Supplementary note: single and combined side-chain changes in a nanobody modelled against an archaeal chaperonin

The target is a chaperonin from a Euryarchaeota archaeon, and the sequence used may be one domain of it.

Target sequence: MRVLGNNVLVTQAEAETTTAGGIILQNDISSGNKPAVVISYGNGEEVTKMQLVAENKVFLDWSKSMPVELDGLKCAVIDCQHIKLIIE

The binder is a nanobody (VHH) of 113 residues, and both chains are numbered sequentially as shown.

Starting binder sequence: EVQLVESGGGVVQPGGSLRLSCVASRISIRKRAMAWYRQTPGNQRDWLATILSEDIKTYADSVKGRFTVSRDNAKNTVYLQMNSLRPEDTALYYCRDSISDYWGQGTLVTVSS

Predicted starting complex, target first:
């Protein structure tokens, strides 16, 4: 699998939420209050300038992402222009 | 070129345990998604488990609670701890680097009563 152009492949850590009553609140990768984790990225000029490395954490506009599944992981592909912050 | 070598397979009785290893070369596993699959003859490979970090792991429902994926970055090795083995777990087990799409040769696990 190869990420194309200025795209970035990310995942969000699976969030497990259990209330006092034992109810598990399922969270999707679209949760905007947690960073996404970089898995891979393309070789485009703009994404290369960002100097990303795997496991970098980023905040992004999830509404611009395309959901994908990678080996059981819920992931998303997004153009690097929609990444707003990098946590190094 | 990337090489993945699985080991640790063998013959075990039902209820037994095995620990599989996957040694990688020419890539660093610490910053990659690594996955385990298994295959029986005539069937497609079934996904079992994926590890991105010690905090980010996911499992197929069929093995959740029995199998644990882990890694040792110093040895560049991914492990699959398999407990409470059943005859249905008999298969050829593979690891892969989900980014480069490389498959290892596999290690055979036989669970026989």
């Amino acid at each position: 699998m190869r990420v194309l152009g200025n795209n970035v492949l990310v995942t969000q850590a699976e969030a497990e939420t259990t209330t006092a009553g034992g109810i598990i609140l399922q969270n999707d990768i679209s949760s905007g209050n947690k960073p996404a984790v970089v898995i891979s990225y393309g070789n485009g000029e703009e994404v290369t300038k960002m100097q990303l490395v795997a496991e970098n954490k980023v905040f992004l506009d999830w509404s611009k992402s395309m959901p994908v599944e990678l080996d059981g992981l819920k992931c998303a592909v997004i153009d690097c222009q929609h990444i707003k912050l990098i946590i190094e | 070129e990337v090489q993945l070598v699985e080991s640790g397979g063998g013959v075990v009785q039902p209820g037994g345990s095995l620990r599989l290893s996957c040694v990688a070369s020419r890539i660093s596993i610490r910053k990659r998604a690594m996955a385990w699959y298994r295959q029986t003859p005539g069937n497609q490979r079934d996904w079992l488990a994926t590890i991105l970090s010690e905090d980010i792991k996911t499992y197929a429902d069929s093995v959740k609670g029995r199998f644990t994926v882990s890694r040792d970055n110093a040895k560049n090795t991914v492990y699959l701890q398999m407990n409470s083995l059943r005859p249905e777990d008999t298969a050829l087990y593979y690891c892969r680097d989900s980014i480069s799409d490389y498959w290892g040769q596999g290690t055979l696990v036989t669970v026989s009563s």

Structures and outcomes alike are computed: each verdict comes from how a structure prediction model scores the interface, not from a laboratory assay.

Trial 1 combined four swaps in the binder: isoleucine 56 to arginine, threonine 58 to lysine, arginine 96 to aspartate and serine 98 to tyrosine. Together they were inferior by the score, and the starting design remained the running best. In that design Ile56, in the second binding loop (CDR2), packed against the target's Ala13 and Val37, and Thr58 in the same loop lay against Leu73. In the third loop (CDR3), Arg96 formed a salt bridge with the target's Asp71, while Ser98 only grazed Met1 and Asp71. The model gave the variant no placement reliable enough to read new contacts from. Aspartate 96 would probably have set negative charge against negative charge at Asp71, but the four effects cannot be separated.

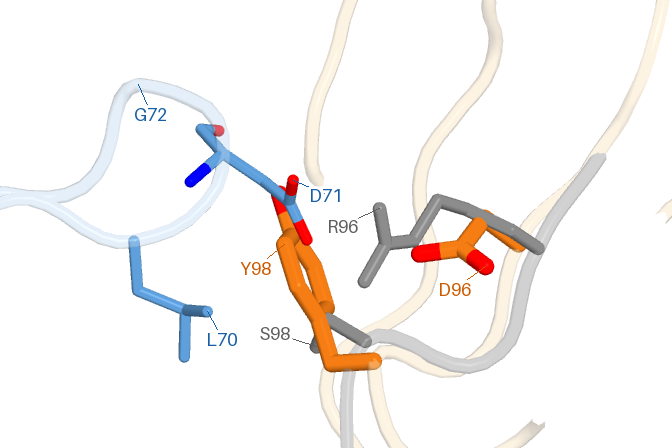
Serine 98 to tyrosine and arginine 96 to aspartate, laid onto the earlier design's pose, near the target's Leu70, Asp71 and Gly72 (old side chains gray, new ones orange, target residues blue). In every panel, a dashed line is a polar contact in that particular model; some don't hold up in repeat predictions, and the text doesn't count them.

Trial 2 made one swap, arginine 96 to proline, and predicted affinity decreased. The running best was unchanged. Arg96 had bridged to the target's Asp71 through opposite charges. Proline's short side chain carries no charge and cannot replace that bridge, which probably accounts for the loss. Here too the variant's pose was too uncertain to show what replaced it.

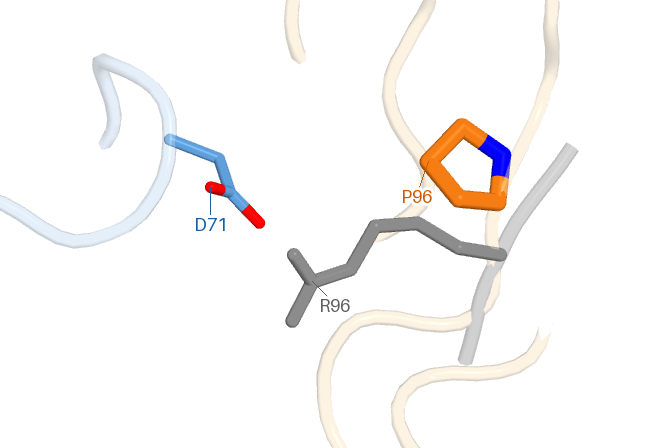
Arginine 96 to proline, beside the target's Asp71.

Trial 3 tested alanine 33 to leucine in the first binding loop (CDR1). The modelled interface improved greatly, and the variant became the running best. Ala33 had made only slight contact with the target's Leu73, whereas Leu33 packed against Ile39, Leu70 and Leu73. Elsewhere, the binder's Lys31 gained contact with the target's Glu55, and Ile56 with Thr11 and Leu73, while Thr50 lost its packing on Leu73. The likely reason is that a larger nonpolar side chain buried more surface against nonpolar neighbors.

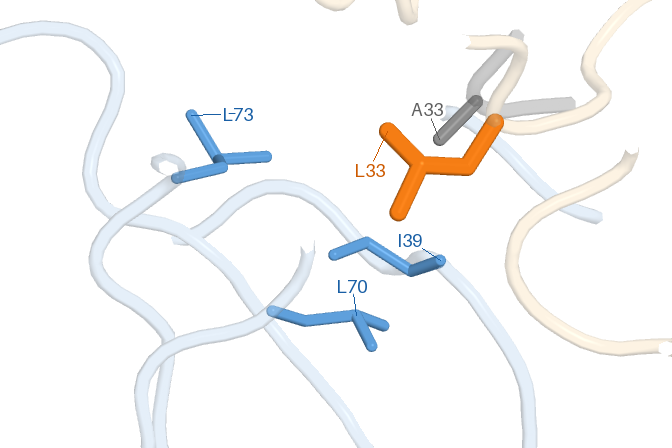
Alanine 33 to leucine, with the target's Ile39, Leu70 and Leu73.

Trial 4 brought in alanine 35 to arginine, isoleucine 56 to phenylalanine, arginine 96 to tyrosine and serine 98 to lysine. This set was predicted to be strongly damaging, so the design with Leu33 stayed the running best. Before the swaps, the binder's Ala35 (CDR1) and Arg96 packed against the target's Asp71, Arg96 also held its salt bridge there, and Ser98 hydrogen-bonded to the same aspartate. Ile56 touched Thr11, Val37 and Leu73. No dependable pose emerged for the variant. A long, charged arginine in place of the small Ala35 may have been hard to accommodate, though nothing here isolates that swap.

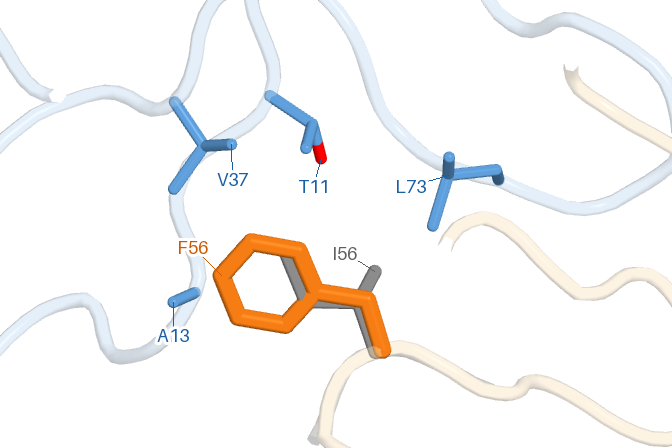
Isoleucine 56 to phenylalanine, laid onto the earlier design's pose, with the target's Thr11, Ala13, Val37 and Leu73.

Trial 5 changed lysine 31 to arginine, in CDR1. The variant was superior by the score and became the running best. Lys31 had packed against the target's Ala54 and Glu55; Arg31 kept both contacts and added Val53. The binder's Leu52 also came to rest against Glu55. Both side chains are positively charged, which suits a site beside a glutamate, so the gain may reflect arginine's larger head group reaching more of the surface.

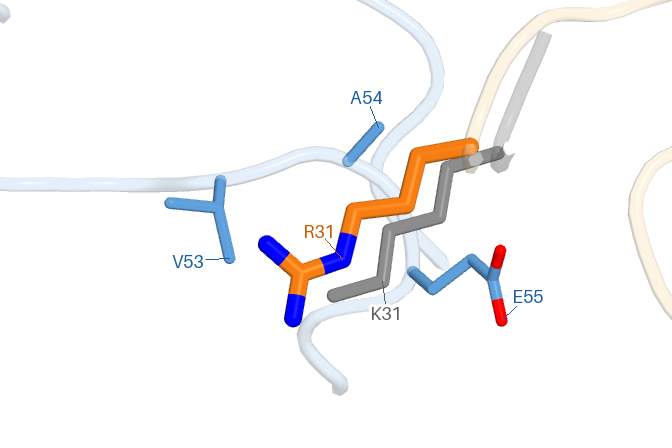
Lysine 31 to arginine, with the target's Val53, Ala54 and Glu55.

Trial 6 put lysine in place of leucine 52, in CDR2. Predicted affinity decreased sharply, and the running best was kept. Leu52 had packed against the target's Glu55. The side chain of Lys52 instead hydrogen-bonded to the backbone of Ala54, while the binder's Arg31 gained a salt bridge with Glu55 but lost its contact with Val53. On paper these polar gains look attractive. One possible explanation is that a charged lysine gives up more favorable contact with water than leucine does when it enters an interface.

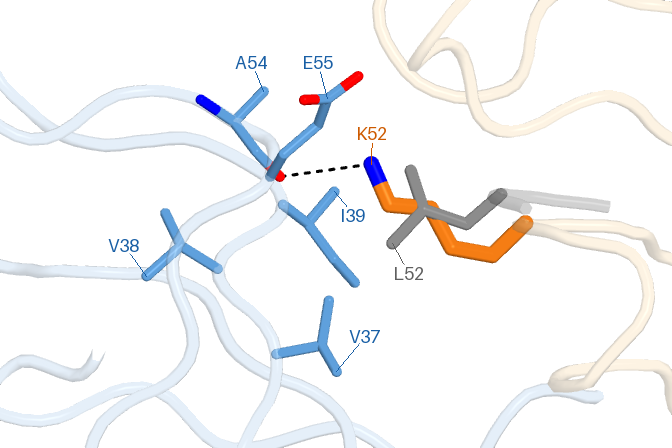
Leucine 52 to lysine, with the target's Val37, Val38, Ile39, Ala54 and Glu55.

Trial 7 was the swap of serine 98 to threonine, in CDR3. It was predicted to be tolerated, scoring about level with the running best, which was not replaced. Ser98 had hydrogen-bonded to the target's Asp71 and packed against Leu70. Thr98 kept the hydrogen bond and packed against Asp71 instead, while the binder's Leu33 lost its contact with Leu70. Threonine retains serine's hydroxyl group, which probably explains why so little changed.

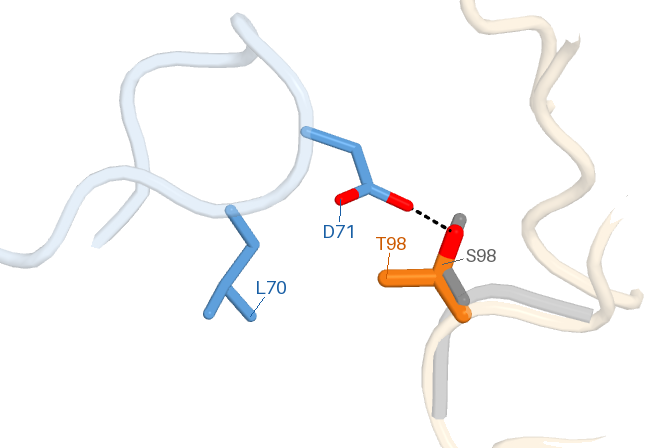
Serine 98 to threonine, with the target's Leu70 and Asp71.

Trial 8 replaced serine 53 with isoleucine, in CDR2. The modelled interface deteriorated, leaving the running best in place. Ser53 had only brushed the target's Glu55, and Ile53 packed against it more fully. The backbone of the binder's Arg31 also gained a hydrogen bond to Glu55, but Leu52 lost its contact there. More contact did not mean a better score, perhaps because a nonpolar side chain is a poor match for a charged glutamate.

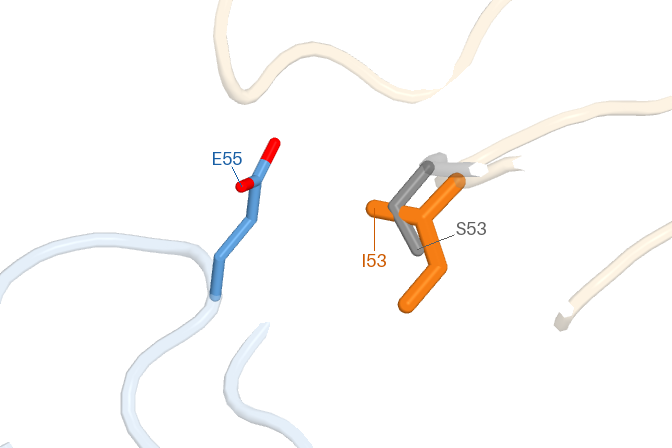
Serine 53 to isoleucine, beside the target's Glu55.

Trial 9 examined isoleucine 56 to phenylalanine on its own. It was far inferior by the score, and the running best stood. Ile56 had packed against the target's Thr11, Val37 and Leu73; Phe56 held all three and added Gln12 and Ala13. The losses lay elsewhere: the binder's Arg31 no longer touched Ala54 or Glu55, and Ile99 no longer touched Met1. The bulkier aromatic ring may have improved its own contacts at the expense of the fit around it.

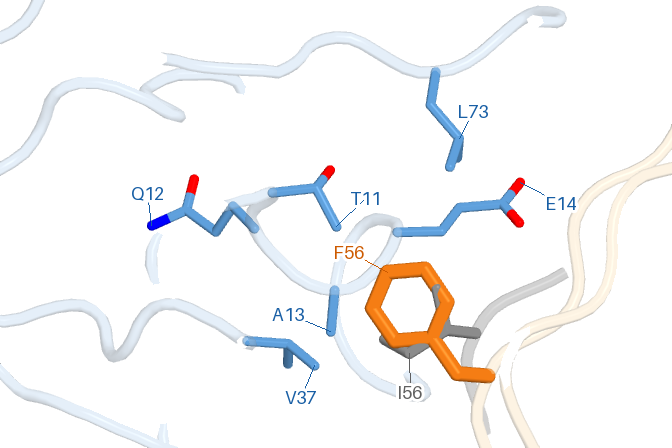
Isoleucine 56 to phenylalanine, with the target's Thr11, Gln12, Ala13, Glu14, Val37 and Leu73.

Trial 10 introduced histidine in place of arginine 96. Predicted affinity decreased, and the running best did not change. Arg96 had both packed against the target's Asp71 and formed a salt bridge with it; His96 kept only a hydrogen bond. Three further binder contacts disappeared: Leu52 with Glu55, Ile56 with Leu73 and Ile99 with Ile39. Histidine is mostly uncharged near neutral pH, so it was probably a weaker partner for the aspartate.

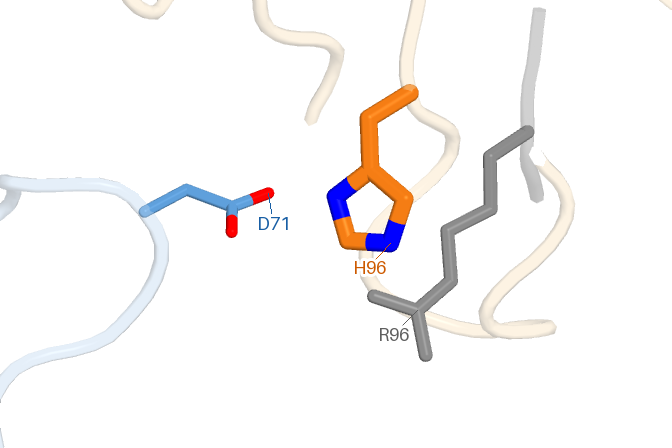
Arginine 96 to histidine, beside the target's Asp71.

Trial 11 swapped threonine 50 to isoleucine, at the start of CDR2. The change was predicted to be damaging, and the running best was retained. The side chain of Thr50 had hydrogen-bonded to the backbone of the target's Asp71. Ile50 packed against Asp71 and Leu73 but made no such bond, and the binder's Ile56 lost its contact with Leu73. An isoleucine side chain cannot hydrogen-bond, and the added packing seemingly did not compensate.

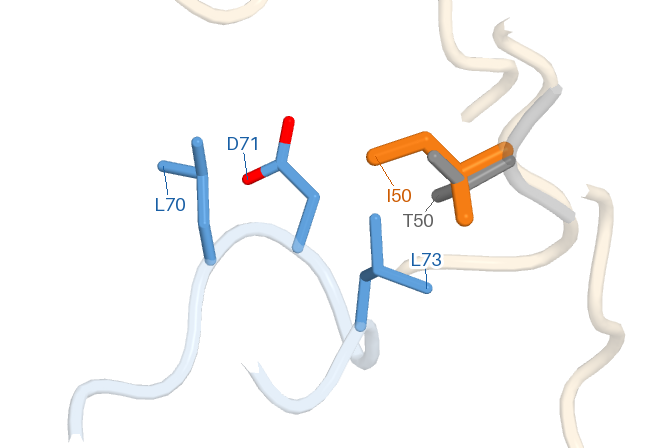
Threonine 50 to isoleucine, with the target's Leu70, Asp71 and Leu73.

Trial 12 joined arginine 31 to tyrosine, leucine 52 to asparagine, serine 53 to lysine and arginine 96 to histidine. The combination was far inferior by the score, so the running best carried on. Arg31 had packed against the target's Val53, Ala54 and Glu55, Leu52 against Glu55, and Arg96 had paired with Asp71, while Ser53 made only marginal contact with Glu55. The model could not place the variant with confidence. Removing two arginines that faced acidic residues plausibly hurt, but the separate contributions are unknown.

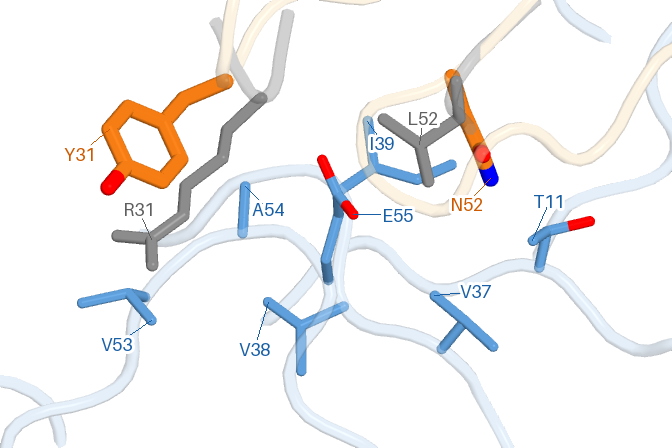
Arginine 31 to tyrosine and leucine 52 to asparagine, laid onto the earlier design's pose, with the target's Thr11, Val37, Val38, Ile39, Val53, Ala54 and Glu55.

Trial 13 grouped arginine 31 to methionine, threonine 50 to tyrosine, serine 98 to phenylalanine and isoleucine 99 to leucine. The modelled interface deteriorated badly, and the running best was untouched. Met31 kept only faint contact with the target's Ala54 and Glu55. The side chain of Tyr50 hydrogen-bonded to the backbone of Leu70, rather than that of Asp71, and packed against Leu73. Phe98 packed against Met1 and Leu70 but lost serine's hydrogen bond to Asp71. Leu99 kept the backbone pairing with Met1 and its packing there, but not the contact with Ile39. The binder's Leu33 also came away from Leu70 and Leu73, and Ala35 from Asp71. The lost polar contacts with Asp71 may have contributed, though no single swap can be blamed.

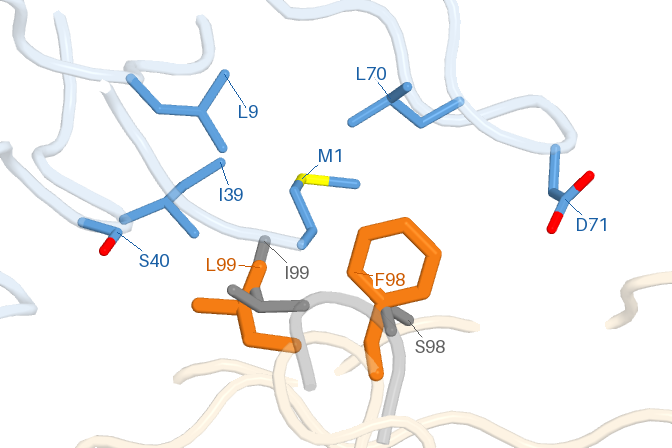
Isoleucine 99 to leucine and serine 98 to phenylalanine, with the target's Met1, Leu9, Ile39, Ser40, Leu70 and Asp71.

Trial 14 turned leucine 52 into isoleucine, a side chain of the same size and polarity but a different shape. Predicted affinity decreased sharply, and the running best persisted. Ile52 packed against the target's Ile39 and Leu73 instead of Glu55. The binder's Ile56 lost Leu73, and Ser98 lost Leu70. These modest exchanges do not explain so large a drop; the position may simply be sensitive to side-chain shape.

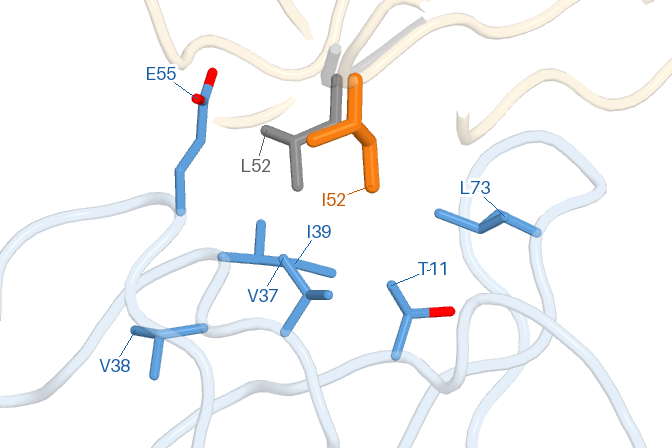
Leucine 52 to isoleucine, with the target's Thr11, Val37, Val38, Ile39, Glu55 and Leu73.

Trial 15 assembled isoleucine 56 to valine, threonine 58 to lysine, serine 98 to threonine and isoleucine 99 to leucine. As a set they were predicted to be advantageous, and all four were carried into the new running best. Val56 kept only the contact with the target's Val37. Lys58 gave up packing on Leu73 for a salt bridge with Glu16. Thr98 kept its hydrogen bond to Asp71, and Leu99 kept its backbone pairing and packing with Met1 while exchanging Ile39 for Leu9. The binder's Thr50 regained Leu73, and Leu33 lost Leu70. The new pairing of opposite charges at Glu16 is a plausible source of the gain, but it was not tested alone.

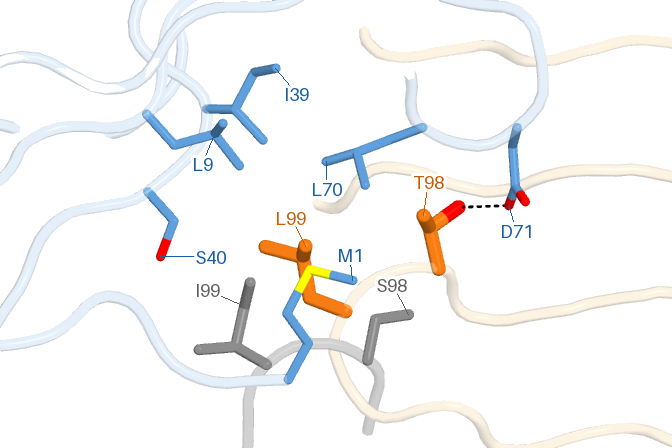
Isoleucine 99 to leucine and serine 98 to threonine, with the target's Met1, Leu9, Ile39, Ser40, Leu70 and Asp71.

Trial 16 exchanged serine 53 for arginine. The variant was inferior by the score, and the running best held. The side chain of Arg53 hydrogen-bonded to the backbone of the target's Glu55 and packed against that residue, and the binder's Asp55 gained a salt bridge with the target's Lys57. However, Arg53 also sat close to Lys57, and repulsion between the two positive charges may have outweighed the new contacts.

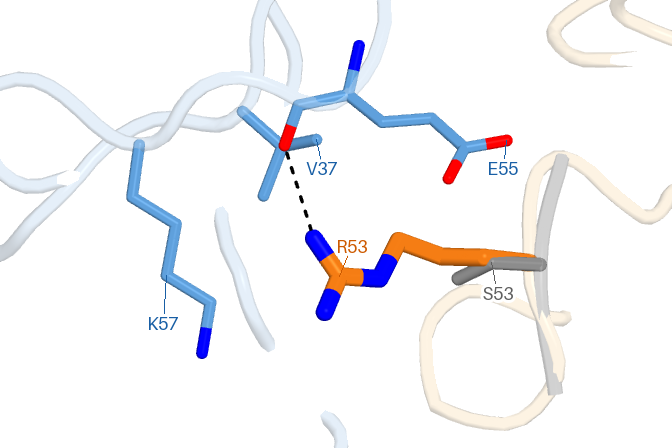
Serine 53 to arginine, with the target's Val37, Glu55 and Lys57.

Trial 17 placed threonine at position 53 instead of serine. It scored about the same as the running best, which therefore stayed. Thr53 packed against the target's Glu55, where Ser53 had barely reached, and the binder's Leu52 lost its contact with that glutamate. Threonine is also small and polar, which probably made this a mild change.

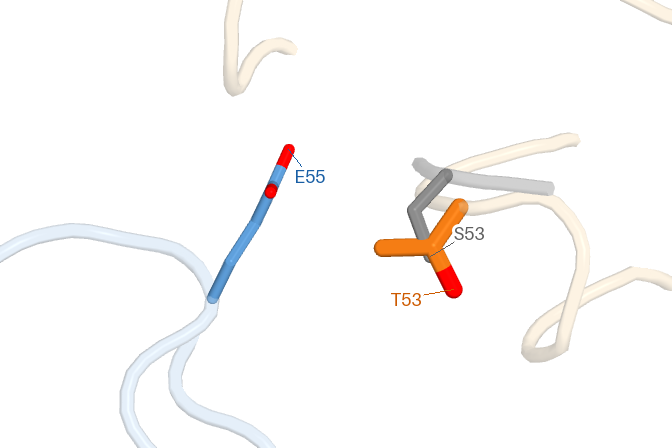
Serine 53 to threonine, beside the target's Glu55.

Trial 18 applied arginine 31 to lysine, leucine 33 to alanine, lysine 58 to threonine and threonine 98 to serine. This group was predicted to be strongly damaging, and the running best survived. Lys31 touched only the target's Ala54, Ala33 barely met Leu70, and Thr58 packed against Leu73 without the salt bridge to Glu16. Ser98 still hydrogen-bonded to Asp71. The binder's Arg71, in the framework, gained a salt bridge with Glu55, and Leu99 exchanged Leu9 for Leu70, while Leu52 lost Glu55. Losing the nonpolar bulk of Leu33 probably mattered, in line with trial 3, but the shares remain unresolved.

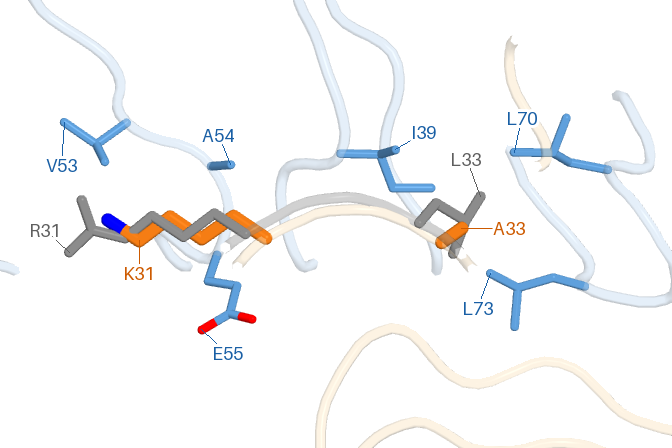
Arginine 31 to lysine and leucine 33 to alanine, with the target's Ile39, Val53, Ala54, Glu55, Leu70 and Leu73.

Trial 19 returned to arginine 96 to histidine, now in the background set by trial 15. This time the swap was predicted to be tolerated, about equal to the running best, which kept its arginine. His96 again replaced the salt bridge and packing at the target's Asp71 with a hydrogen bond. The binder's Ser53 gained packing on Glu55, and Lys58 on Leu73. Those additions may have offset the weaker pairing, so the cost of histidine appears to depend on the surrounding sequence.

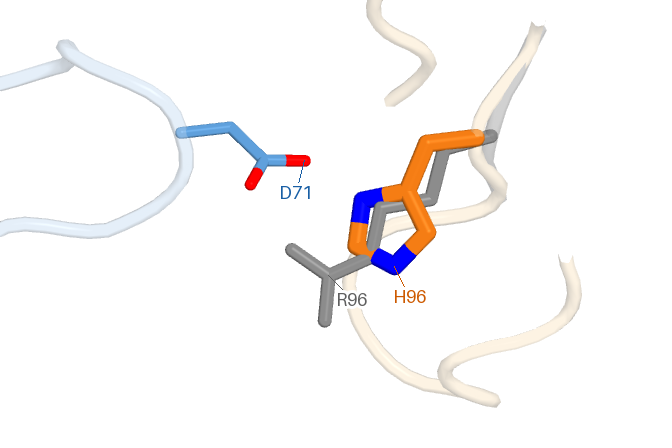
Arginine 96 to histidine, beside the target's Asp71.

The overall best was the design from trial 15, which was predicted to be far better than the starting one, with a modelled interface of moderate confidence. It differs from the start by Arg31, Leu33, Val56, Lys58, Thr98 and Leu99.

Final binder sequence: EVQLVESGGGVVQPGGSLRLSCVASRISIRRRLMAWYRQTPGNQRDWLATILSEDVKKYADSVKGRFTVSRDNAKNTVYLQMNSLRPEDTALYYCRDTLSDYWGQGTLVTVSS

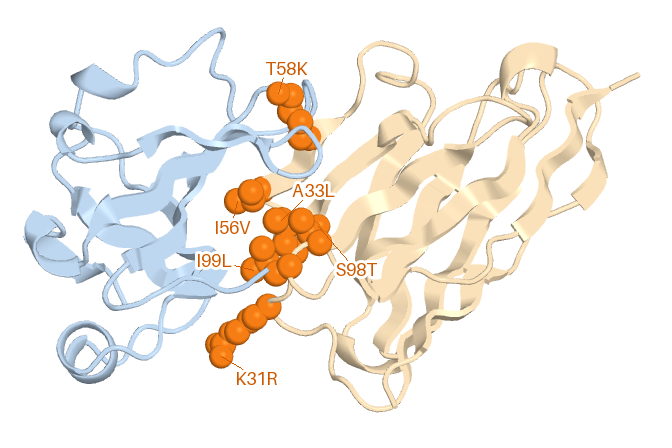
The whole final complex, with the target in pale blue, the binder in pale orange and the side chains that differ from the start as orange spheres.

Taken together, the predictions favor a binder that sets nonpolar bulk against the target's nonpolar patch and polar or positive groups against its acidic residues. Position 33 carries the clearest lesson: leucine, resting on Ile39 and Leu73, was much preferred to alanine. Position 52 favored leucine, since lysine and even isoleucine were each strongly unfavorable alone. Position 56 suited a medium-sized nonpolar side chain, isoleucine or valine, and phenylalanine was too costly.

Around the target's Asp71, position 96 favored arginine, with histidine acceptable only in the later background and proline unfavorable. Threonine 50 was better than isoleucine, and position 98 accepted serine or threonine. The framework residues Tyr37 and Trp47 also hydrogen-bonded to Asp71 in the final model, but neither was varied. Near Glu55, arginine was preferred to lysine at position 31, while position 53 called for something small and polar, not isoleucine or arginine.

Some advice stays provisional. Lysine 58, facing Glu16, and leucine 99, near Met1 and Leu9, appeared in the favorable set of trial 15 but also in unfavorable sets, and neither was tested alone. Aspartate at 96, arginine at 35 and large or charged side chains at 98 are best avoided on present evidence, although each was seen only in combination.